The binder covered a surface running from a helix rich in aromatic side chains, across hydrophobic strand residues, to a patch of lysines. That surface belonged to a eukaryotic large ribosomal subunit protein uL15/eL18 domain-containing protein.

Target sequence: MRYFHKLRNKFYCPIVNINKLWSLVPQDVKAKANKDSAPMIDVTQFGYFKVLGKGVLPQNQPMVVKAKLVSKAAEKKIKEAGGTVVLTA

Starting minibinder, 72 residues: HSHMSLAEIITYIGRRTYRYLRAGRVRRARRVLLRLARHYWRTAPFDDDDRADFAEEIDEMLGLIDEVERHQ

The two are predicted to dock like this:
């Protein structure tokens, strides 16, 4: 971390828990989702930077989760549901 | 309604810590971070998921403070 302006974003990180991720998926996308079709959710489009591991994900419903940061607990749970994490800049 | 969620606690800690870092008070920022971390670890209604995430967040903030200190 080199400059104080960029440092602010590391300490002021809007957070969302994994138990809210499914609610962010549009209903028409949910209707088409299944164990073989993982919707993608980019939490940064909702103003969140980091995903934390509180809660549970829908069983047998993989998601591709895009975020700037993801906690270890969140990543583990996303992968256990069959999904994956994509880190964005 | 009367308790802060994990996300709110982490945000509060980050805000307090950053205020001192911005003022160049690196040792004070570290002291405040550790004091608040110990306080909420003891008093907050954290479950196991919360505790894992909280510990990780505190460790990351300490690492950022260490980086700032190395660049002084």
């Amino acid at each position: 971390m080199r400059y104080f302006h960029k440092l602010r974003n590391k300490f002021y990180c809007p957070i969302v828990n994994i138990n809210k991720l499914w609610s962010l998926v549009p209903q028409d996308v949910k209707a088409k989702a299944n164990k073989d079709s993982a919707p993608m959710i980019d939490v940064t489009q909702f103003g969140y930077f980091k995903v934390l591991g509180k809660g549970v994900l829908p069983q047998n419903q993989p998601m591709v989760v895009k975020a700037k940061l993801v906690s270890k607990a969140a990543e583990k749970k996303i992968k256990e549901a069959g999904g994956t994490v994509v880190l964005t800049a | 309604h009367s308790h802060m969620s994990l996300a709110e606690i982490i945000t509060y800690i980050g805000r307090r810590t950053y205020r001192y870092l911005r003022a160049g008070r690196v040792r004070r920022a570290r002291r405040v971070l550790l004091r608040l971390a110990r306080h909420y670890w003891r008093t907050a209604p954290f479950d196991d998921d919360d505790r894992a995430d909280f510990a990780e967040e505190i460790d990351e903030m300490l690492g950022l403070i260490d980086e700032v200190e190395r660049h002084q």

The binder's first helix lay against the target's aromatic and strand residues, while its third helix brought carboxylates to the lysines. All structures and outcomes here were computed, not measured. Target residues are labelled as such, and all others belong to the binder.

## Mutant 1

With p.Tyr18Trp, predicted binding came out about equal to that of the starting design, which remained the current lead. In the first helix, Tyr18 had hydrogen-bonded to the backbone of target Phe4 and rested on target Leu7, Arg8 and Phe11. The larger indole lost that bond but added packing against target Phe4 and Tyr12, possibly an even trade.

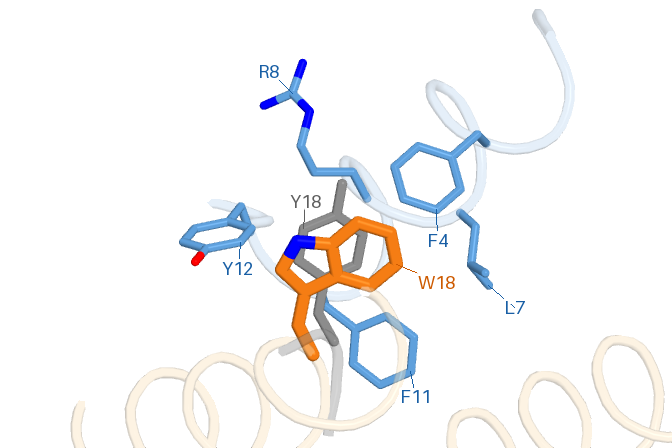
The p.Tyr18Trp replacement, with the old side chain gray, the new one orange, and target Phe4, Leu7, Arg8, Phe11 and Tyr12 blue. Each close-up shows one of several predicted models, with close polar atoms joined by dashes; the text counts only contacts that most of the models share.

## Mutant 2

Under p.Asp49Phe, the modelled interface became weaker than the current lead's. Asp49, in the third helix, had formed a salt bridge with target Lys77 and a hydrogen bond to the backbone of target Gly55. A phenyl ring can make neither, which may explain why the mutant could not be placed reliably.

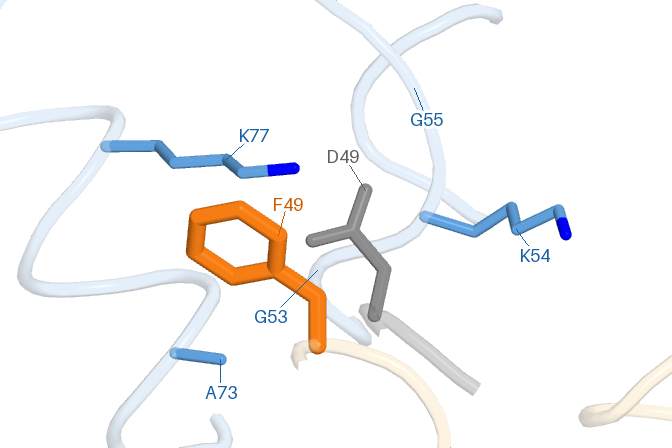
The p.Asp49Phe replacement near target Lys54, Gly55 and Lys77.

## Mutant 3

Within the binder, p.Thr11Gln + p.Met61Phe increased predicted affinity, and this mutant became the current lead. Gln11 grazed target Cys13, whereas threonine had lacked a steady partner. Phe61 lay against target Phe11, as methionine had. Packing between aromatic rings is a plausible gain, but neither replacement was tried alone.

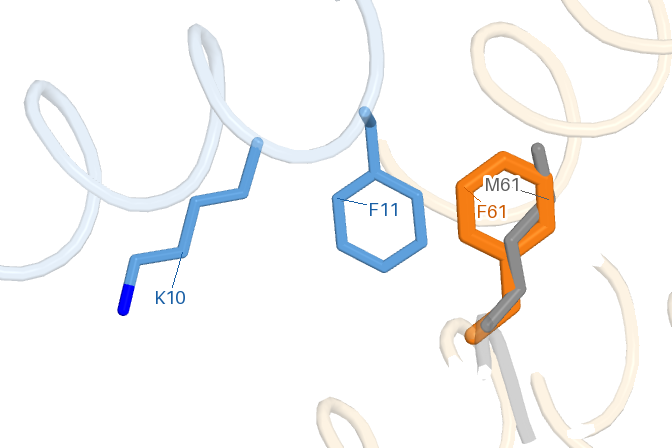
The p.Met61Phe replacement beside target Lys10 and Phe11.

## Mutant 4

In silico, the affinity of p.Arg15Ala + p.Asp47Leu declined sharply relative to the current lead, and no dependable binding arrangement emerged. Arg15 had leaned on target Tyr12, and loop residue Asp47 had paired with target Lys54. Alanine lacks the reach and leucine the charge, so either loss could have mattered.

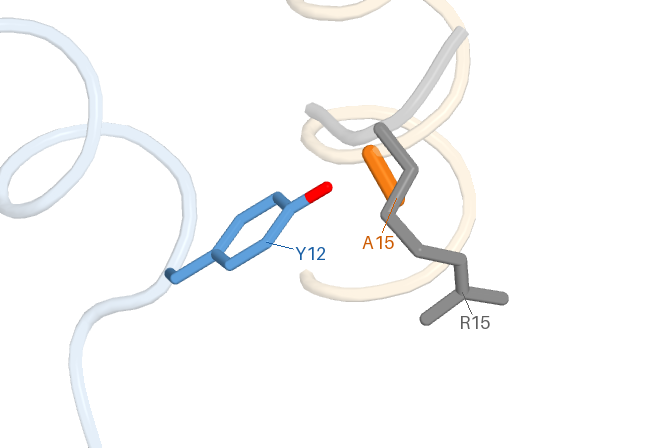
The p.Arg15Ala replacement beside target Tyr12.

## Mutant 5

With p.Asp47Trp + p.His71Met, predicted binding came out far weaker than for the current lead, and the binder's placement was uncertain. His71 had only brushed target Tyr3. Suspicion therefore fell on losing the salt bridge from Asp47 to target Lys54, although that replacement was not isolated.

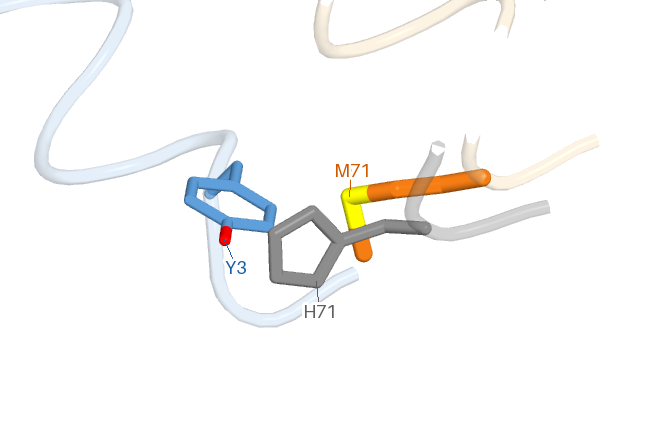
The p.His71Met replacement near target Tyr3.

## Mutant 6

Under p.Asp53Tyr + p.Glu57Gln, the computed interface became much weaker, with no trustworthy geometry. Asp53 had sat against target Leu52 while hydrogen-bonding to target Ser71 and the backbone of target Gly53. A bulky tyrosine probably fitted this polar site poorly. Glutamine also removed the charge that had paired Glu57 with target Lys50.

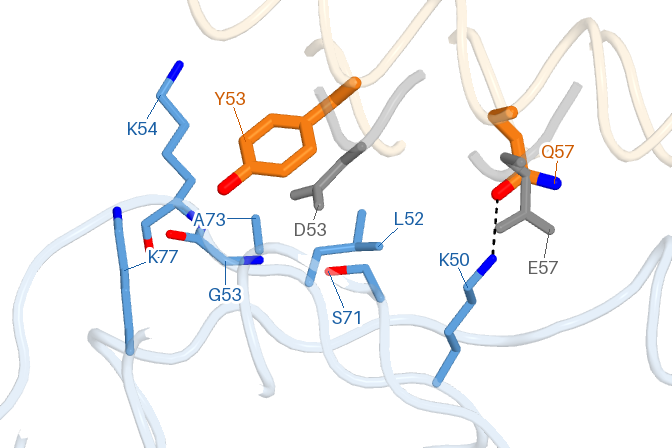
The p.Asp53Tyr + p.Glu57Gln replacements near target Lys50, Leu52, Gly53 and Ser71.

## Mutant 7

The p.Leu6Phe + p.Glu56Ala change decreased the binder's predicted affinity. Phe6 kept leucine's contact with target Leu52 and reached target Ile15, but Ile10 lost its hold on that residue. Ala56 gave up glutamate's packing against target Ser71 and Lys72 and its hydrogen bond to the latter's backbone. These losses may have outweighed the ring's added reach.

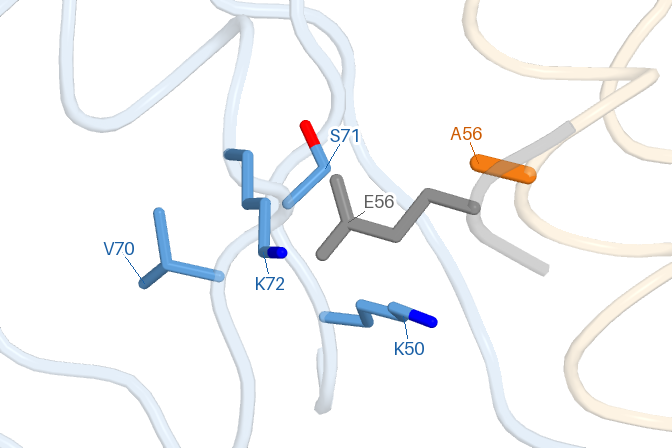
The p.Glu56Ala replacement beside target Ser71 and Lys72.

## Mutant 8

In silico, affinity for the target fell far below the current lead's with p.Gly14Ile + p.Arg15Met + p.Glu56Leu + p.Glu67Ala. Gly14 had just met target Phe11, Arg15 had rested on target Tyr12, and Glu67 had skimmed target Tyr3. Crowding at position 14, or losing the hydrogen bond from Glu56 to target Lys72, might have contributed, but no reliable complex was available to inspect.

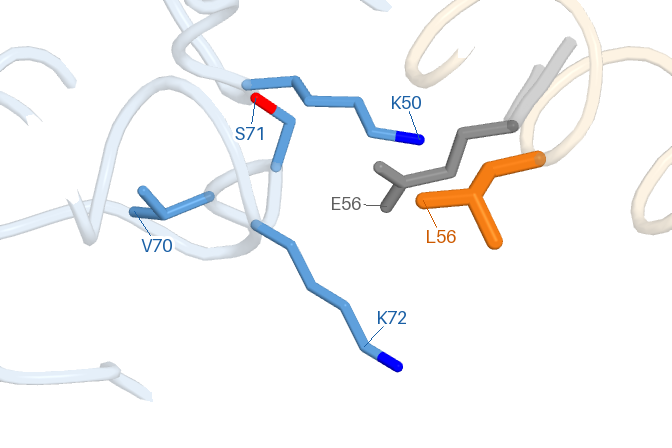
The p.Glu56Leu replacement near target Val70, Ser71 and Lys72.

## Mutant 9

With p.Asp53Gly + p.Phe61Leu, modelled binding came out far weaker than for the current lead, without a convincing fit. Glycine removed the side chain that had bonded to target Gly53 and Ser71, and it tends to loosen helices. Leucine replaced the ring facing target Phe11. The two effects could not be separated.

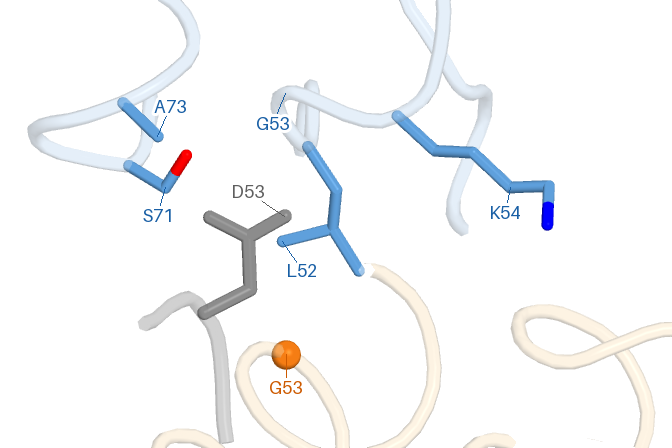
The p.Asp53Gly replacement beside target Leu52, Gly53 and Ser71.

## Mutant 10

Under p.Tyr18Trp + p.Leu21Ala + p.Ala23Arg + p.Glu57Gln, the predicted interface became stronger, and all four were carried forward. Trp18 again traded a hydrogen bond for broader packing, Ala21 still met target Phe11, and position 23 still lacked a steady partner. Gln57 turned the salt bridge to target Lys50 into a hydrogen bond.

Elsewhere, Ile65 reached target Phe11 and Glu67 bonded to target Tyr3, while Asp49 released the target's Gly53 to Gly55 loop. Tryptophan alone had made little difference, so the gain presumably depended on its new context or on the accompanying replacements.

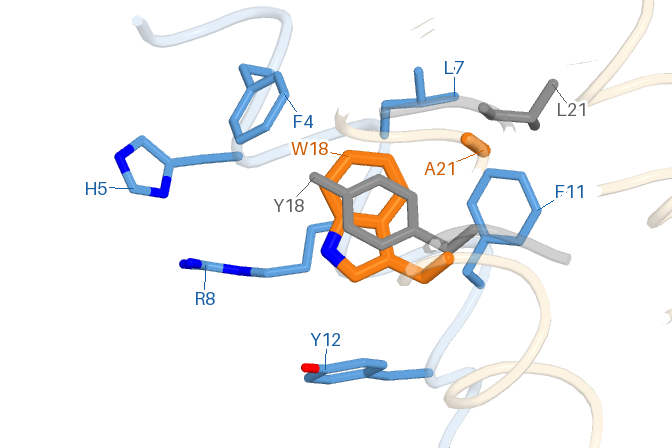
The p.Tyr18Trp + p.Leu21Ala replacements near target Phe4, Leu7, Arg8, Phe11 and Tyr12.

## Mutant 11

Within the binder, p.Arg22Gly left predicted affinity essentially unaltered and was not kept. Arg22, in the first helix, had lain against target Phe4, which glycine scarcely reached. That contact apparently contributed little.

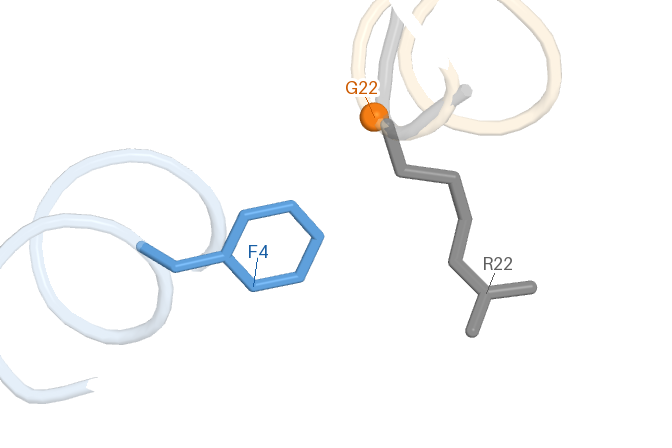
The p.Arg22Gly replacement beside target Phe4.

## Mutant 12

In silico, the p.Gly14Leu mutant's affinity declined steeply relative to the current lead. Leucine pressed against target Phe11, which glycine had only grazed, but Phe61 and Ile65 both lost contact with that ring. Added bulk on the first helix seemed to displace more useful packing by the third.

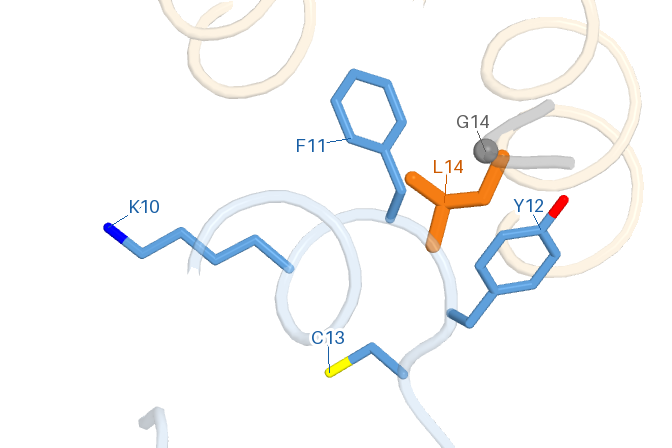
The p.Gly14Leu replacement near target Lys10, Phe11, Tyr12 and Cys13.

## Mutant 13

With p.Ile65Val, computed binding came out about equal to that of the current lead, which was retained. Valine, also branched and hydrophobic, preserved the contact with target Phe11, suggesting that isoleucine's extra carbon was dispensable.

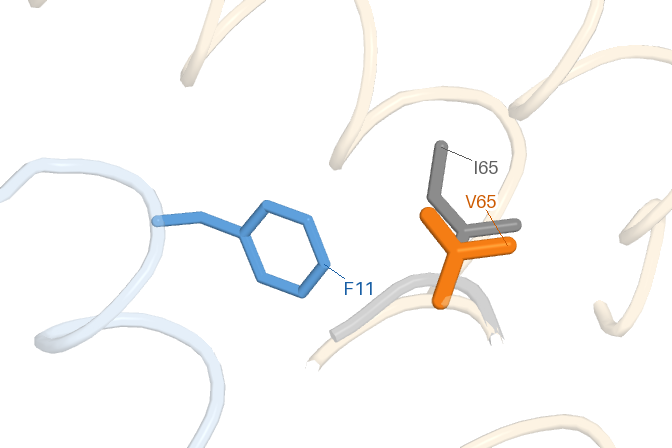
The p.Ile65Val replacement beside target Phe11.

## Mutant 14

Under p.Ile10Ala + p.Asp47Glu + p.Asp53Arg + p.Val68Lys, the modelled interface became far weaker and had no well-defined arrangement. The replacements trimmed a hydrophobic partner of target Ile15, lengthened the acid facing target Lys54, and put a charge where valine had met target Leu7. Arg53 also brought a long cation to aspartate's hydrogen-bonding site among the target's lysines, a likely but unproven cause.

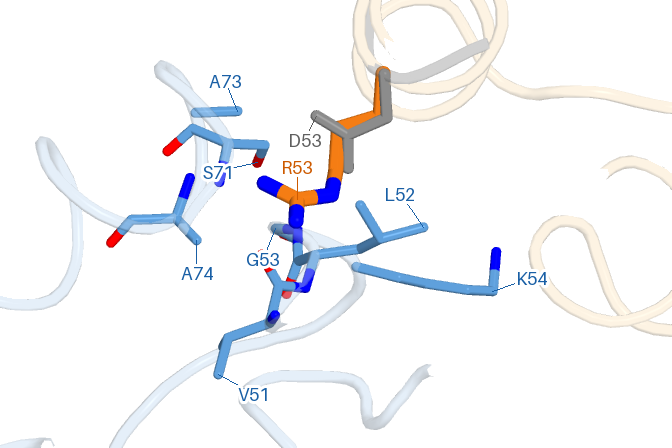
The p.Asp53Arg replacement, overlaid on the earlier design's pose, near target Leu52, Gly53, Lys54 and Ser71.

## Mutant 15

The p.Ala55Pro change increased the binder's predicted affinity and joined the current lead. Neither residue at this third-helix position steadily touched the target. However, Asp49 regained target Lys54 and Gly55, and Gln57 settled against target Lys50, while Ala21 left target Phe11. Proline may have adjusted the helix and so repositioned its neighbours.

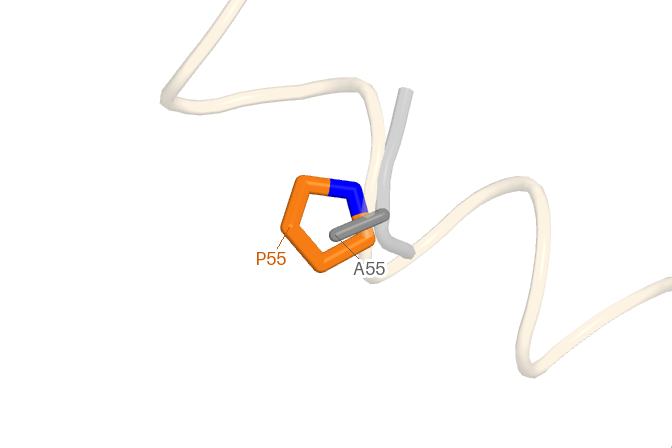
The p.Ala55Pro replacement, with no target residue close enough to draw.

## Mutant 16

In silico, the affinity of p.Leu6Pro + p.Asp49Asn + p.Ile65Val + p.Glu67Leu dropped far below the current lead's. Pro6 lost leucine's packing against target Leu52, Asn49 reduced the salt bridge with target Lys77 to a hydrogen bond, and Leu67 abandoned the bond to target Tyr3. Val65 met target Phe11 and had been tolerated alone, making the other three likelier causes.

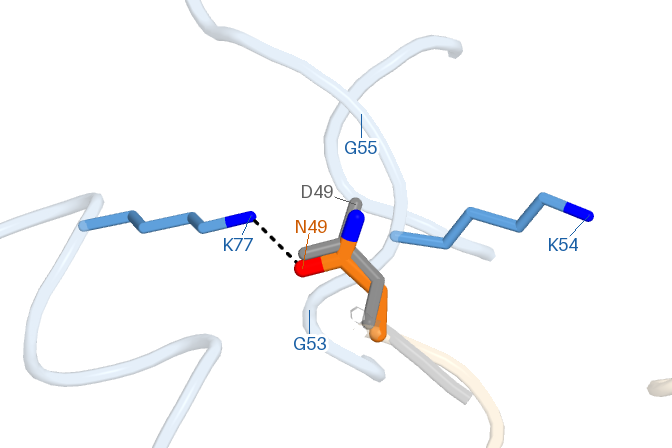
The p.Asp49Asn replacement near target Gly53, Lys54, Gly55 and Lys77.

## Mutant 17

With p.Glu56Leu + p.Glu60Lys, predicted binding came out far weaker than for the current lead, and the complex was poorly defined. Leucine could not reproduce the hydrogen bond from Glu56 to the backbone of target Lys72. Lys60 placed a like charge where glutamate had paired with target Lys50, probably turning attraction into repulsion.

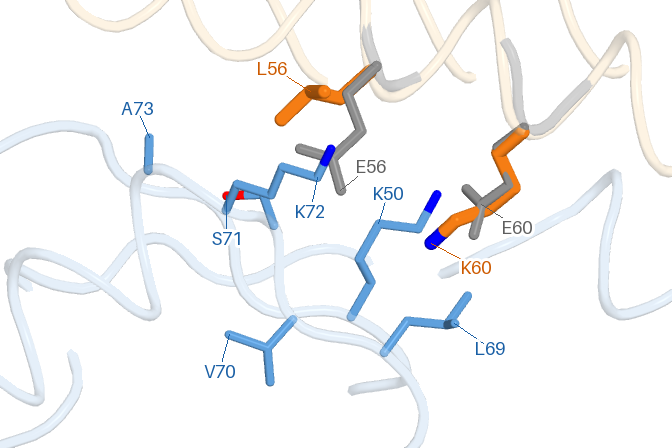
The p.Glu56Leu + p.Glu60Lys replacements, overlaid on the earlier design's pose, near target Lys50, Ser71 and Lys72.

## Mutant 18

Under p.Ser2His, the computed interface became neither clearly stronger nor weaker, and the current lead stood. Neither residue engaged the target steadily from this N-terminal loop. Distant Glu67 lost its contacts with target Tyr3, for no evident reason.

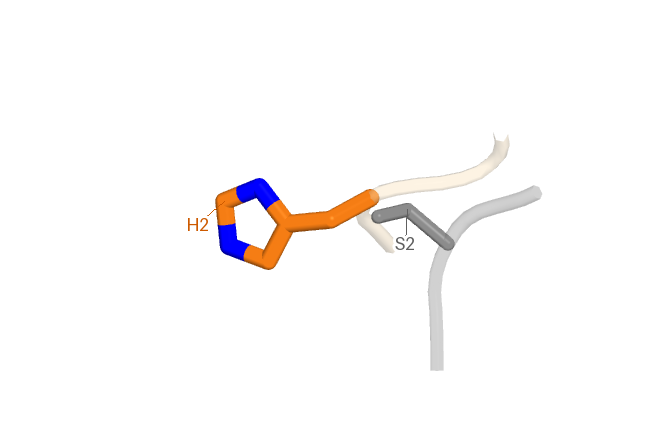
The p.Ser2His replacement, with no target residue near enough to show.

## The resulting design

The best design overall was mutant 15, carrying p.Thr11Gln + p.Tyr18Trp + p.Leu21Ala + p.Ala23Arg + p.Ala55Pro + p.Glu57Gln + p.Met61Phe. Its interface was confidently modelled, and its predicted binding was far stronger than the starting design's.

Final sequence: HSHMSLAEIIQYIGRRTWRYARRGRVRRARRVLLRLARHYWRTAPFDDDDRADFPEQIDEFLGLIDEVERHQ

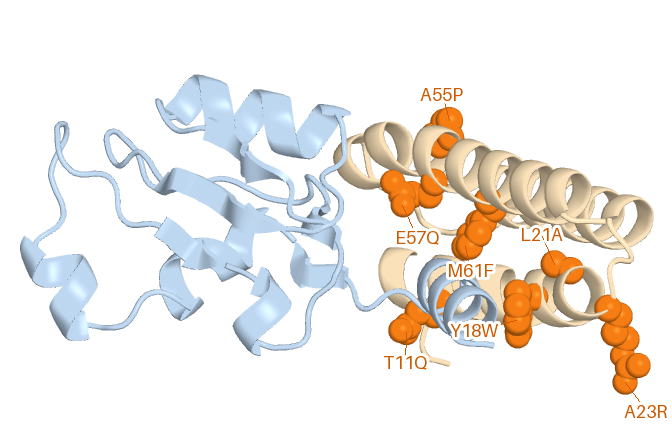
The whole final complex, with the target pale blue, the binder pale orange, and side chains that differ from the start as orange spheres.

## What the predictions favoured

Facing the target's lysine patch, the predictions favoured acids: Asp47 and Asp50 for target Lys54, Asp49 for target Lys77, and Glu60 for target Lys50, with Asp53 and Glu56 bonding to the target's backbone. Every mutant that altered position 47, 49, 53, 56 or 60 fared worse, though only Asp49 was replaced alone. Position 57 accepted neutral glutamine, and proline at 55 seemed to help indirectly.

Elsewhere they favoured hydrophobic packing: Trp18, Phe61 and Leu64 around target Phe11, Val68 against target Leu7, Ala7 and Ile10 against target Ile15, and Leu6 against target Leu52. Positions 2, 22 and 65 tolerated the replacements tried alone. The changes to avoid were bulk in place of Gly14, and hydrophobic or positive side chains in place of the acids facing the lysine patch.